# Nanobody variants against a bacterial corrinoid adenosyltransferase

Target, corrinoid adenosyltransferase: MIKGLIQVYTGGGKGKTTAALGLALRAVGRNMKVLIVQFMKKWDYGELHSVKLIPNITLETFGTKEFVYKGKAKKIDYEEAKNAFSFGIEGMQSGDYDIVIFDELNMALYYELLDLKEVVEKLKRKPDNVEVVITGRRAPEEIIEIADLVTEMKEIKHPYQKGIEARRGIEY

Starting nanobody: QLQLVESGGGLVQAGGSLRLSCTASGSSDWMGWFRQGPGKEREFVAVINRDGDLKYYVDSVKGRFTISRDNAKNTLYLQMNSLKSEDTAVYYCAAIDDSGLVVDYWGKGTRVTVSS

In silico complex, binder last:
Amino acid sequence: MIKGLIQVYTGGGKGKTTAALGLALRAVGRNMKVLIVQFMKKWDYGELHSVKLIPNITLETFGTKEFVYKGKAKKIDYEEAKNAFSFGIEGMQSGDYDIVIFDELNMALYYELLDLKEVVEKLKRKPDNVEVVITGRRAPEEIIEIADLVTEMKEIKHPYQKGIEARRGIEY
Amino acid sequence: QLQLVESGGGLVQAGGSLRLSCTASGSSDWMGWFRQGPGKEREFVAVINRDGDLKYYVDSVKGRFTISRDNAKNTLYLQMNSLKSEDTAVYYCAAIDDSGLVVDYWGKGTRVTVSS
């Protein structure tokens, strides 16, 4: 097993989660095992349907089905974020996975549902042979600092601005 | 600080139609409409993501209300058809984060009254 790195996908454009899933698909094609932990998911997205069909990918989704109002996060919102992070860190340390993806962890940190210092410290304890991928629109500077690769997804042009509506299976 | 200004509310007879508008001072990922009826808590009505590919409605308005947005104008719309007296409420525009979960900003609201 080669040295694993920390990758961060951030920015306002499309493709952050899709890129992480693409990496997962490549990895399982080489008989690697992937853990995906999703933070703050309320709505049904297409990637959940596809991932469940793939052996060697374990997907766990955390978050309530209720809206969170800024400044008024409930105890359960903090608990769900902590449970998601703990689950991912246990997987990262377990020896069971070659790749651990923390999907939307950046946003859980942005909304202060997790202690940023603690998250950074535990991510730095990553085993040498595990790849970590962290996604979310607003990566904190501290997360960027520990990463080996940071990719910003920037929206340049979008068909919705020209009245073309989203298409099932393509945009979602 | 993102500002949201609703318009289009008014008095309408049951069965009638109204179109609400909300102009935002900047872009937002998800946007939505919430409403607060007399003596009730604010409730979800409809949301739309930035791409317009995901739209969700509370069951009581499905088939009657249509959410849409014009990102070039930073404007959110709610077309309300077949209005019922229980639709009487102050309607609020909301800016929601890219997860579709966290409500960041509210407008001041526009009143809709549906008479018998």
């Amino acid at each position: 097993m080669i040295k694993g790195l920390i990758q961060v996908y951030t920015g306002g454009g499309k493709g952050k989660t899709t890129a992480a899933l693409g990496l997962a698909l490549r990895a399982v094609g080489r008989n690697m095992k992937v853990l995906i932990v999703q933070f703050m998911k309320k709505w049904d997205y297409g990637e959940l349907h596809s991932v469940k069909l793939i052996p060697n990918i374990t997907l766990e989704t955390f978050g309530t089905k209720e809206f969170v109002y800024k400044g008024k996060a409930k105890k359960i919102d903090y608990e769900e974020a902590k449970n998601a992070f703990s689950f991912g860190i246990e997987g990262m340390q377990s020896g069971d996975y070659d790749i651990v993806i923390f999907d939307e962890l950046n946003m859980a940190l942005y909304y202060e549902l997790l202690d940023l210092k603690e998250v950074v410290e535990k991510l730095k304890r990553k085993p040498d042979n595990v790849e970590v991928v962290i996604t979310g629109r607003r990566a904190p500077e501290e997360i960027i600092e520990i990463a080996d690769l940071v990719t910003e997804m920037k929206e340049i042009k979008h068909p919705y601005q020209k009245g073309i509506e989203a298409r099932r299976g393509i945009e979602y | 600080q993102l500002q949201l200004v609703e318009s289009g509310g008014g008095l309408v007879q049951a069965g009638g139609s109204l179109r609400l508008s909300c102009t935002a001072s900047g872009s937002s990922d998800w946007m939505g409409w919430f409403r607060q009826g007399p003596g009730k808590e604010r409730e979800f009505v409809a949301v739309i993501n930035r791409d317009g590919d995901l739209k969700y409605y509370v069951d009581s308005v499905k088939g009657r209300f249509t959410i849409s947005r014009d990102n070039a104008k930073n404007t959110l719309y709610l077309q309300m058809n077949s209005l019922k007296s229980e639709d009487t409420a102050v309607y609020y525009c909301a800016a929601i984060d890219d997860s579709g979960l966290v409500v960041d900003y509210w407008g001041k609201g526009t009143r809709v009254t549906v008479s018998s």

All structures, and each mutation's effect on binding, were computed rather than measured.

## Around target W43 and R137

The first step made V47M/G100F (numbering is sequential along each chain). Binder V47 had rested against target W43 and F67, and G100 had formed a backbone hydrogen bond to W43. The pair was expected to reduce affinity, so the starting design remained the current lead. No reliable pose emerged, but either larger side chain could have crowded W43.

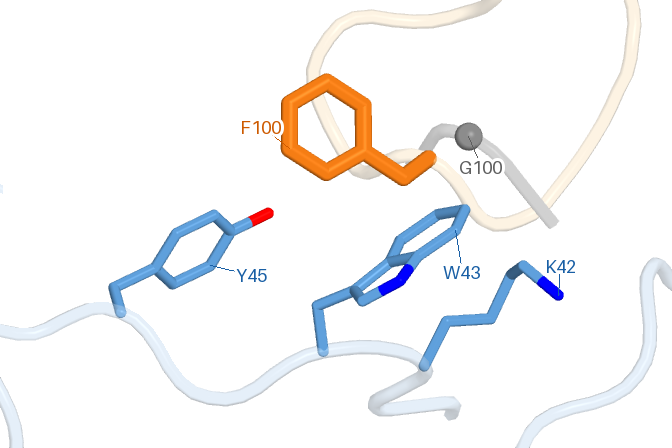
G100F near target K42, W43 and Y45, with the old residue gray, the new one orange and the target's residues blue. Only one of the repeated predictions is pictured each time, with dashes for its possible hydrogen bonds; the text counts only contacts that most of the models share.

D29W/D51F replaced two salt-bridging acids: D29 had paired with target R137, and D51 with target K14 while hydrogen-bonding to H158. Predicted affinity fell, and neither mutation was kept. The complex could not be modelled with confidence; aromatic rings were probably poor substitutes for carboxylates beside these basic residues.

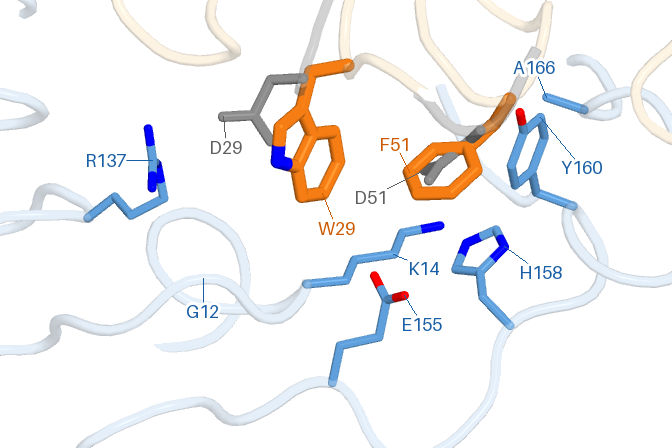
D29W/D51F with target K14, R137 and H158.

## The CDR2 and CDR3 contacts

In D53G/L101Y, the aspartate had lain against target A166 and Y172. The leucine had touched target M40, K42, F67 and V68, pairing backbones with V68. This step was expected to enhance affinity and became the current lead.

G53 made a backbone hydrogen bond to target Y172. Y101 exchanged target F67 for G63 and hydrogen-bonded to the T64 backbone. These gains may have outweighed the costs elsewhere: binder D51 left target K14 and approached acidic E171, and binder D97 lost its hydrogen bond to target Y111.

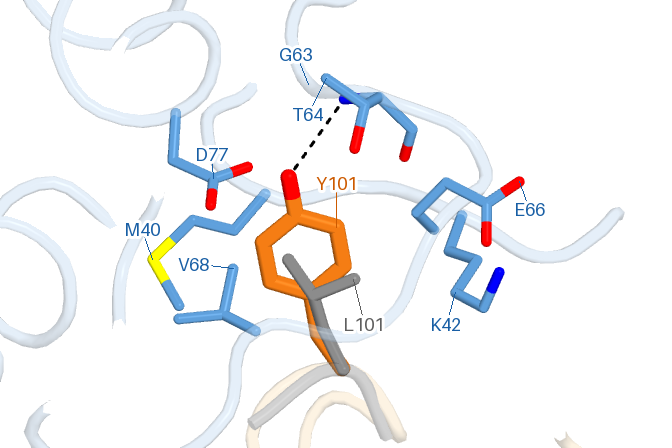
L101Y among target M40, K42, G63, T64 and V68.

Next came G53K/L54D/D98K. G53 and L54 had both contacted target Y172, while D98 had formed a salt bridge with target R137, close to acidic E104. A large reduction in affinity was predicted, and the current lead stood. With no trustworthy pose, repulsion between the new K98 and target R137 was only one plausible cause.

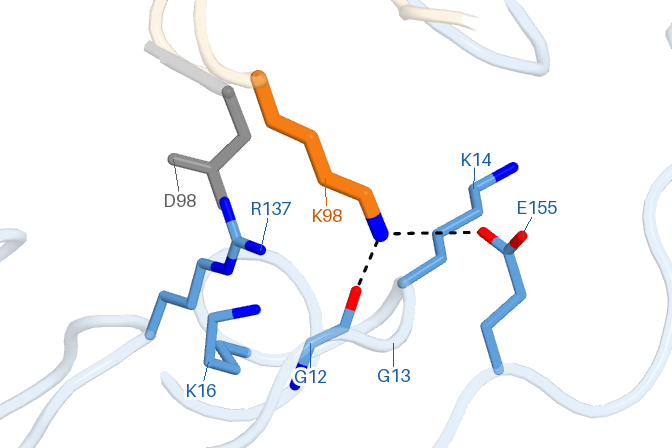
D98K near target K14, K16 and R137.

R50W/D51L/G52I altered three consecutive residues. R50 had paired with target E155 and leaned on Y160. D51 had touched target E165 and A166, sharing a backbone hydrogen bond with the latter, and G52 had only grazed those two. The trio was expected to reduce affinity and was dropped. Its placement was uncertain, though losing the arginine's salt bridge may have contributed.

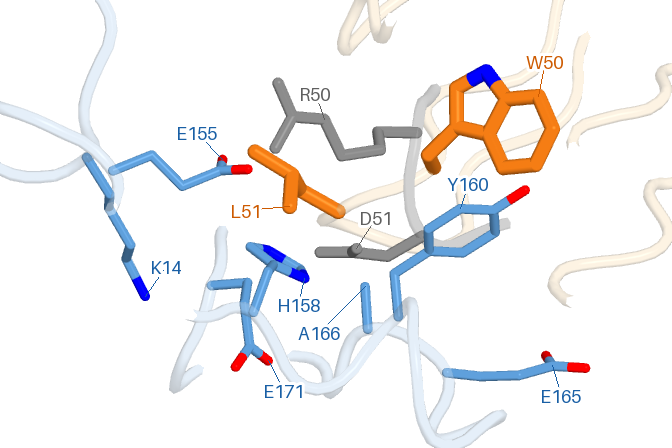
R50W/D51L with target E155, Y160, E165 and A166.

## CDR3 between target M40 and Y111

Before S99N/Y101S, S99 had only brushed target M40, W43, Y45 and E104, whereas Y101 had filled the space between target M40, K42, G63 and V68. Together the mutations were expected to enhance affinity, and both were carried forward.

N99 hydrogen-bonded to target K41 and the M40 backbone and rested against E104. S101 also bonded to that backbone and kept the main-chain link to target V68. The added polar contacts may have compensated for the missing ring.

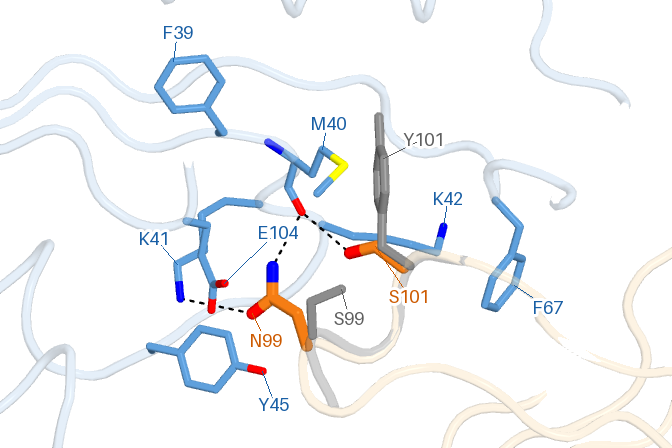
S99N/Y101S beside target M40, K41 and E104.

N99E/V102M changed that asparagine, along with a valine lying against target V68, K70 and Y111. Predicted affinity dropped sharply, leaving the current lead in place. No dependable pose was found, but a glutamate at 99 would probably have faced the like charge of target E104.

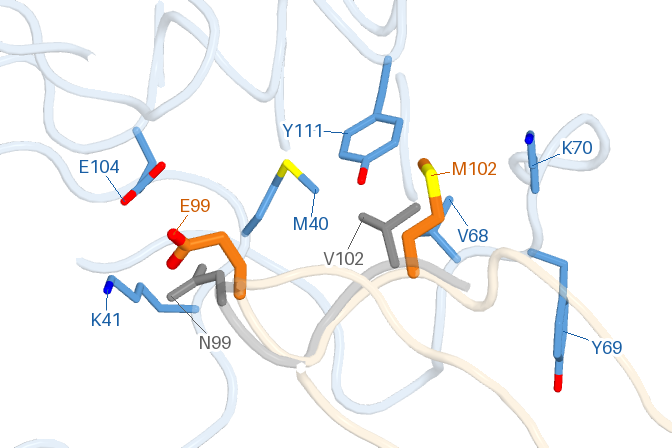
N99E/V102M with target K41, V68, E104 and Y111.

D98E/S101Y lengthened the acid paired with target R137 and restored tyrosine where serine had bonded to the target M40 and V68 backbones. Affinity was expected to rise, making this the current lead.

E98 formed salt bridges with both target K16 and R137, although it remained near E104. Y101 recovered its packing and its bond to target T64, and also touched K41. Binder N99 lost its hydrogen bond to target M40 and gained one to E104. Glutamate's longer reach was a likely contributor. Tyrosine and serine at 101 could not be ranked, since each swap accompanied another mutation.

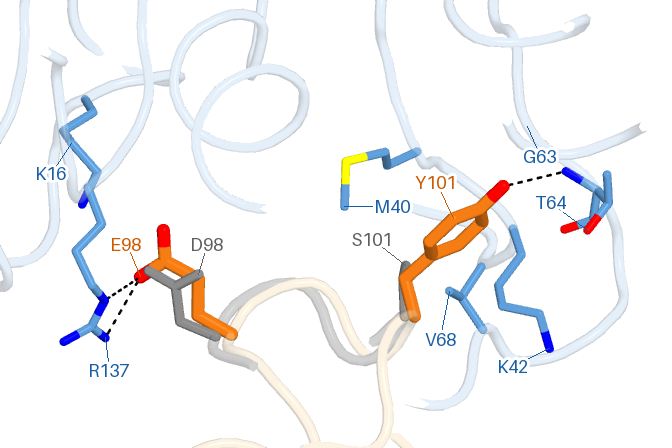
D98E/S101Y with target K16, R137, M40, T64 and V68.

In Y56I/V102F, the tyrosine had sat against target W43 and the valine against target V68, K70 and Y111. The combination was expected to reduce affinity and was set aside. I56 still touched W43, but binder V47 no longer did, and F102 traded target K70 for L113. Looser packing around W43 may have been the cost.

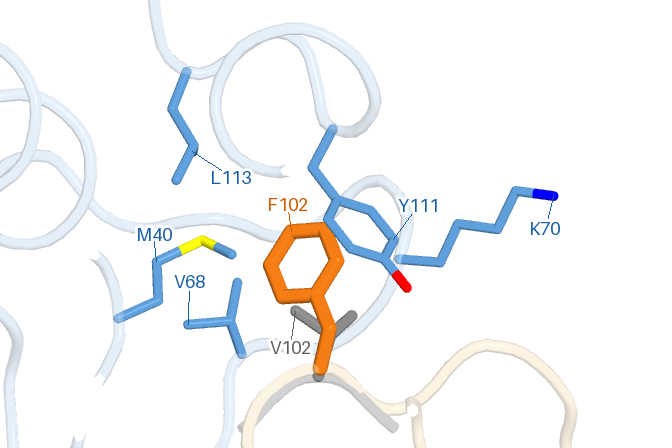
V102F among target V68, K70, Y111 and L113.

## From target W43 to the C-terminal segment

R50Y/D97S replaced an arginine that had bridged to target E155 and hydrogen-bonded to Y160, and an aspartate resting on target Y111. The prediction was for reduced affinity, so the current lead held. Y50 touched only target H158, S97 stayed against Y111, and binder E98 gained a hydrogen bond to the target R137 backbone. That gain apparently did not repay the arginine's lost interactions.

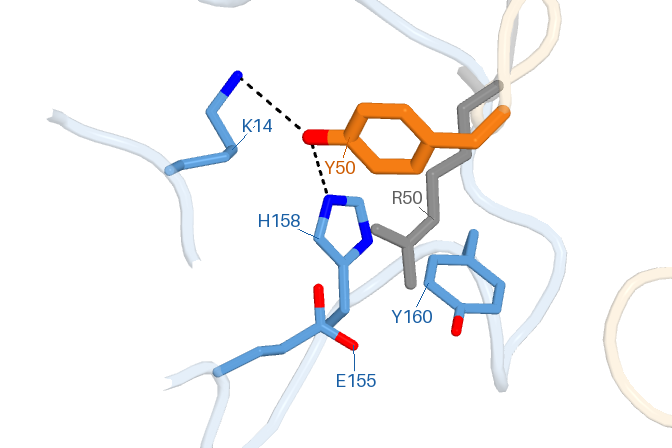
R50Y near target E155, H158 and Y160.

D51K/Y56L/N99Q followed. D51 had touched target A166 and E171, Y56 had met target W43, and N99 had hydrogen-bonded to target E104. This step was expected to reduce affinity greatly and was not retained. L56 and Q99 kept their predecessors' partners, while K51 found no stable one. Those modest contact changes did not explain so large an effect.

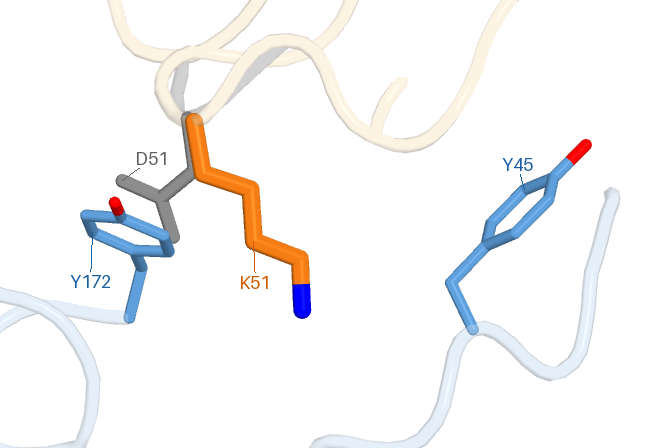
D51K with target Y45 and Y172, the earlier binder superimposed on the new pose.

W30L/G100L changed two partners of target W43, which had met W30 through packing and G100 through a backbone hydrogen bond. Much weaker affinity was predicted, and both mutations were discarded. Although the pose was unresolved, removing a broad ring and adding bulk at the glycine could each have spoiled the fit around W43.

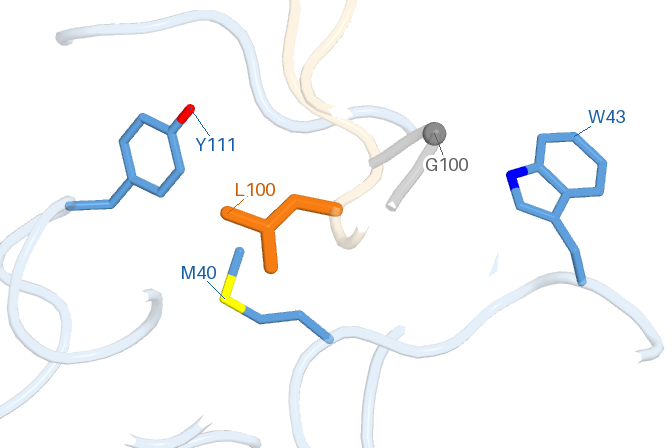
G100L near target M40, W43 and Y111, the variant superimposed on the earlier design's pose.

In D29E/W30Y/R50L, D29 had paired with target R137, W30 had lain against target W43, and R50 had engaged target E155 and Y160. The set was expected to reduce affinity substantially and went no further. E29 switched to target K14, Y30 stayed on W43, and L50 kept only the packing against Y160. Binder V47 also lost target F67. Giving up the bridges to R137 and E155 probably contributed.

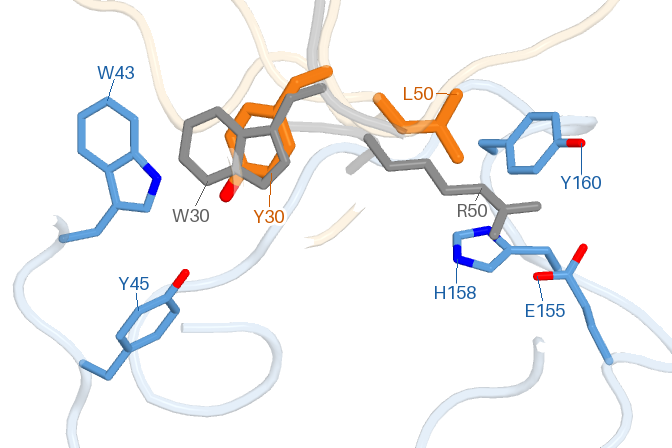
W30Y/R50L with target W43, E155 and Y160.

D29Y/G53V/V103F replaced the same partner of target R137, a glycine just within reach of target A166 and Y172, and a valine nestled against target F67 and Y69. That valine had also paired backbones with target V68 and K70. Predicted affinity fell steeply, and the current lead was unchanged. No convincing pose resulted; the lost salt bridge or crowding at either other site could have been responsible.

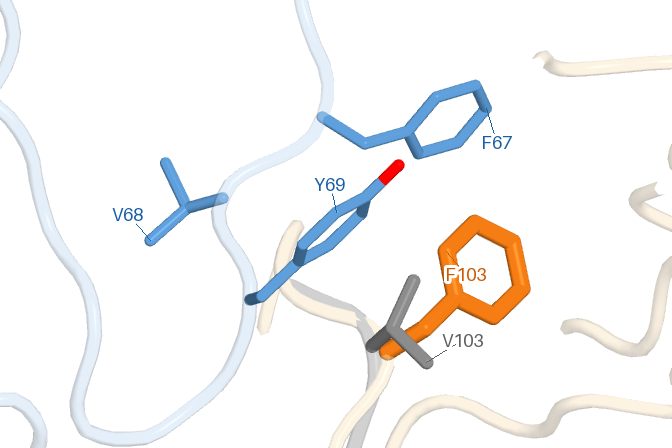
V103F beside target F67, V68 and Y69, the variant overlaid on the earlier design's pose.

Before D51S/L54F/D104E, D51 had touched target A166 and E171, L54 had leaned on target Y172, and binder D104 had hydrogen-bonded to target Y111. These mutations were expected to enhance affinity, and all were kept.

S51 lay against target Y160 and A166, F54 contacted target W43, and binder E104 added packing to its hydrogen bond with Y111. Removing an acid near E171, adding a ring beside W43 and fitting Y111 more closely could all have helped, but none was tested alone.

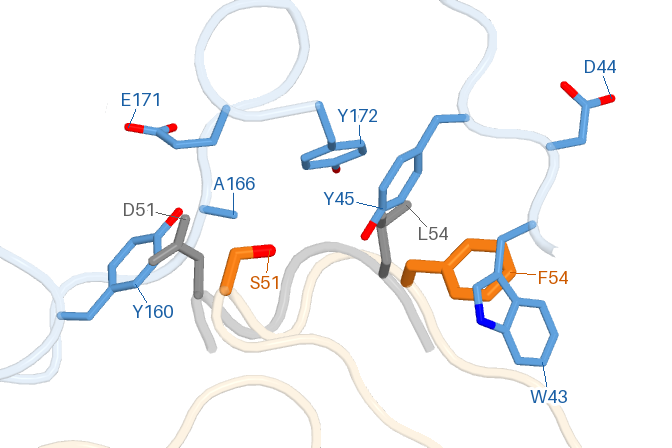
D51S/L54F with target W43, Y160, A166, E171 and Y172.

## The whole interface

The best design carried D51S/D53G/L54F/D98E/S99N/L101Y/D104E, which together were expected to enhance affinity greatly over the start. Its interface was modelled with confidence.

Its sequence: QLQLVESGGGLVQAGGSLRLSCTASGSSDWMGWFRQGPGKEREFVAVINRSGGFKYYVDSVKGRFTISRDNAKNTLYLQMNSLKSEDTAVYYCAAIDENGYVVEYWGKGTRVTVSS

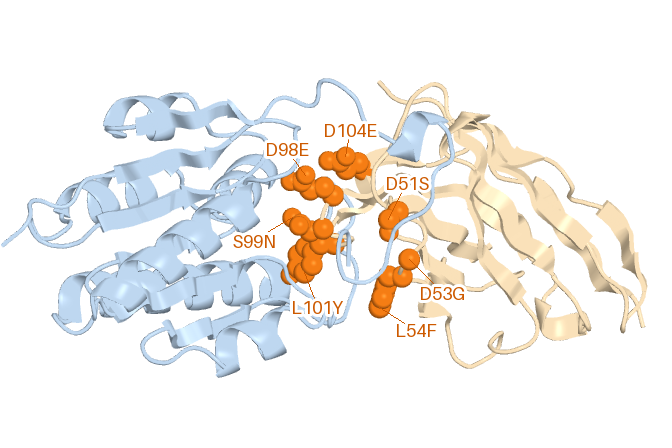
The whole complex, with the target pale blue, the binder pale orange and side chains that differ from the start as orange spheres.

The predictions favored a binder that surrounded target W43 with aromatic side chains at 30, 54 and 56, valine at 47 and glycine at 100. Binder F34, F44 and W106 covered target F67 and Y69, while positions 101 and 103 paired backbones with that loop. Position 101 accepted tyrosine or serine, and valines suited 102 and 103.

Among polar contacts, they favored aspartate at 29 for target R137, glutamate at 98 for target K16 and R137, and arginine at 50 for target E155. A neutral asparagine at 99 suited target E104, a small serine at 51 suited target A166, and glutamate at binder position 104 suited target Y111.

They disfavored variants that removed or reversed the charges at 29, 50 or 98, put an acid at 54 or 99, or added bulk at 51, 53, 100, 102 or 103. Because every step combined mutations, these preferences for individual positions remained inferences.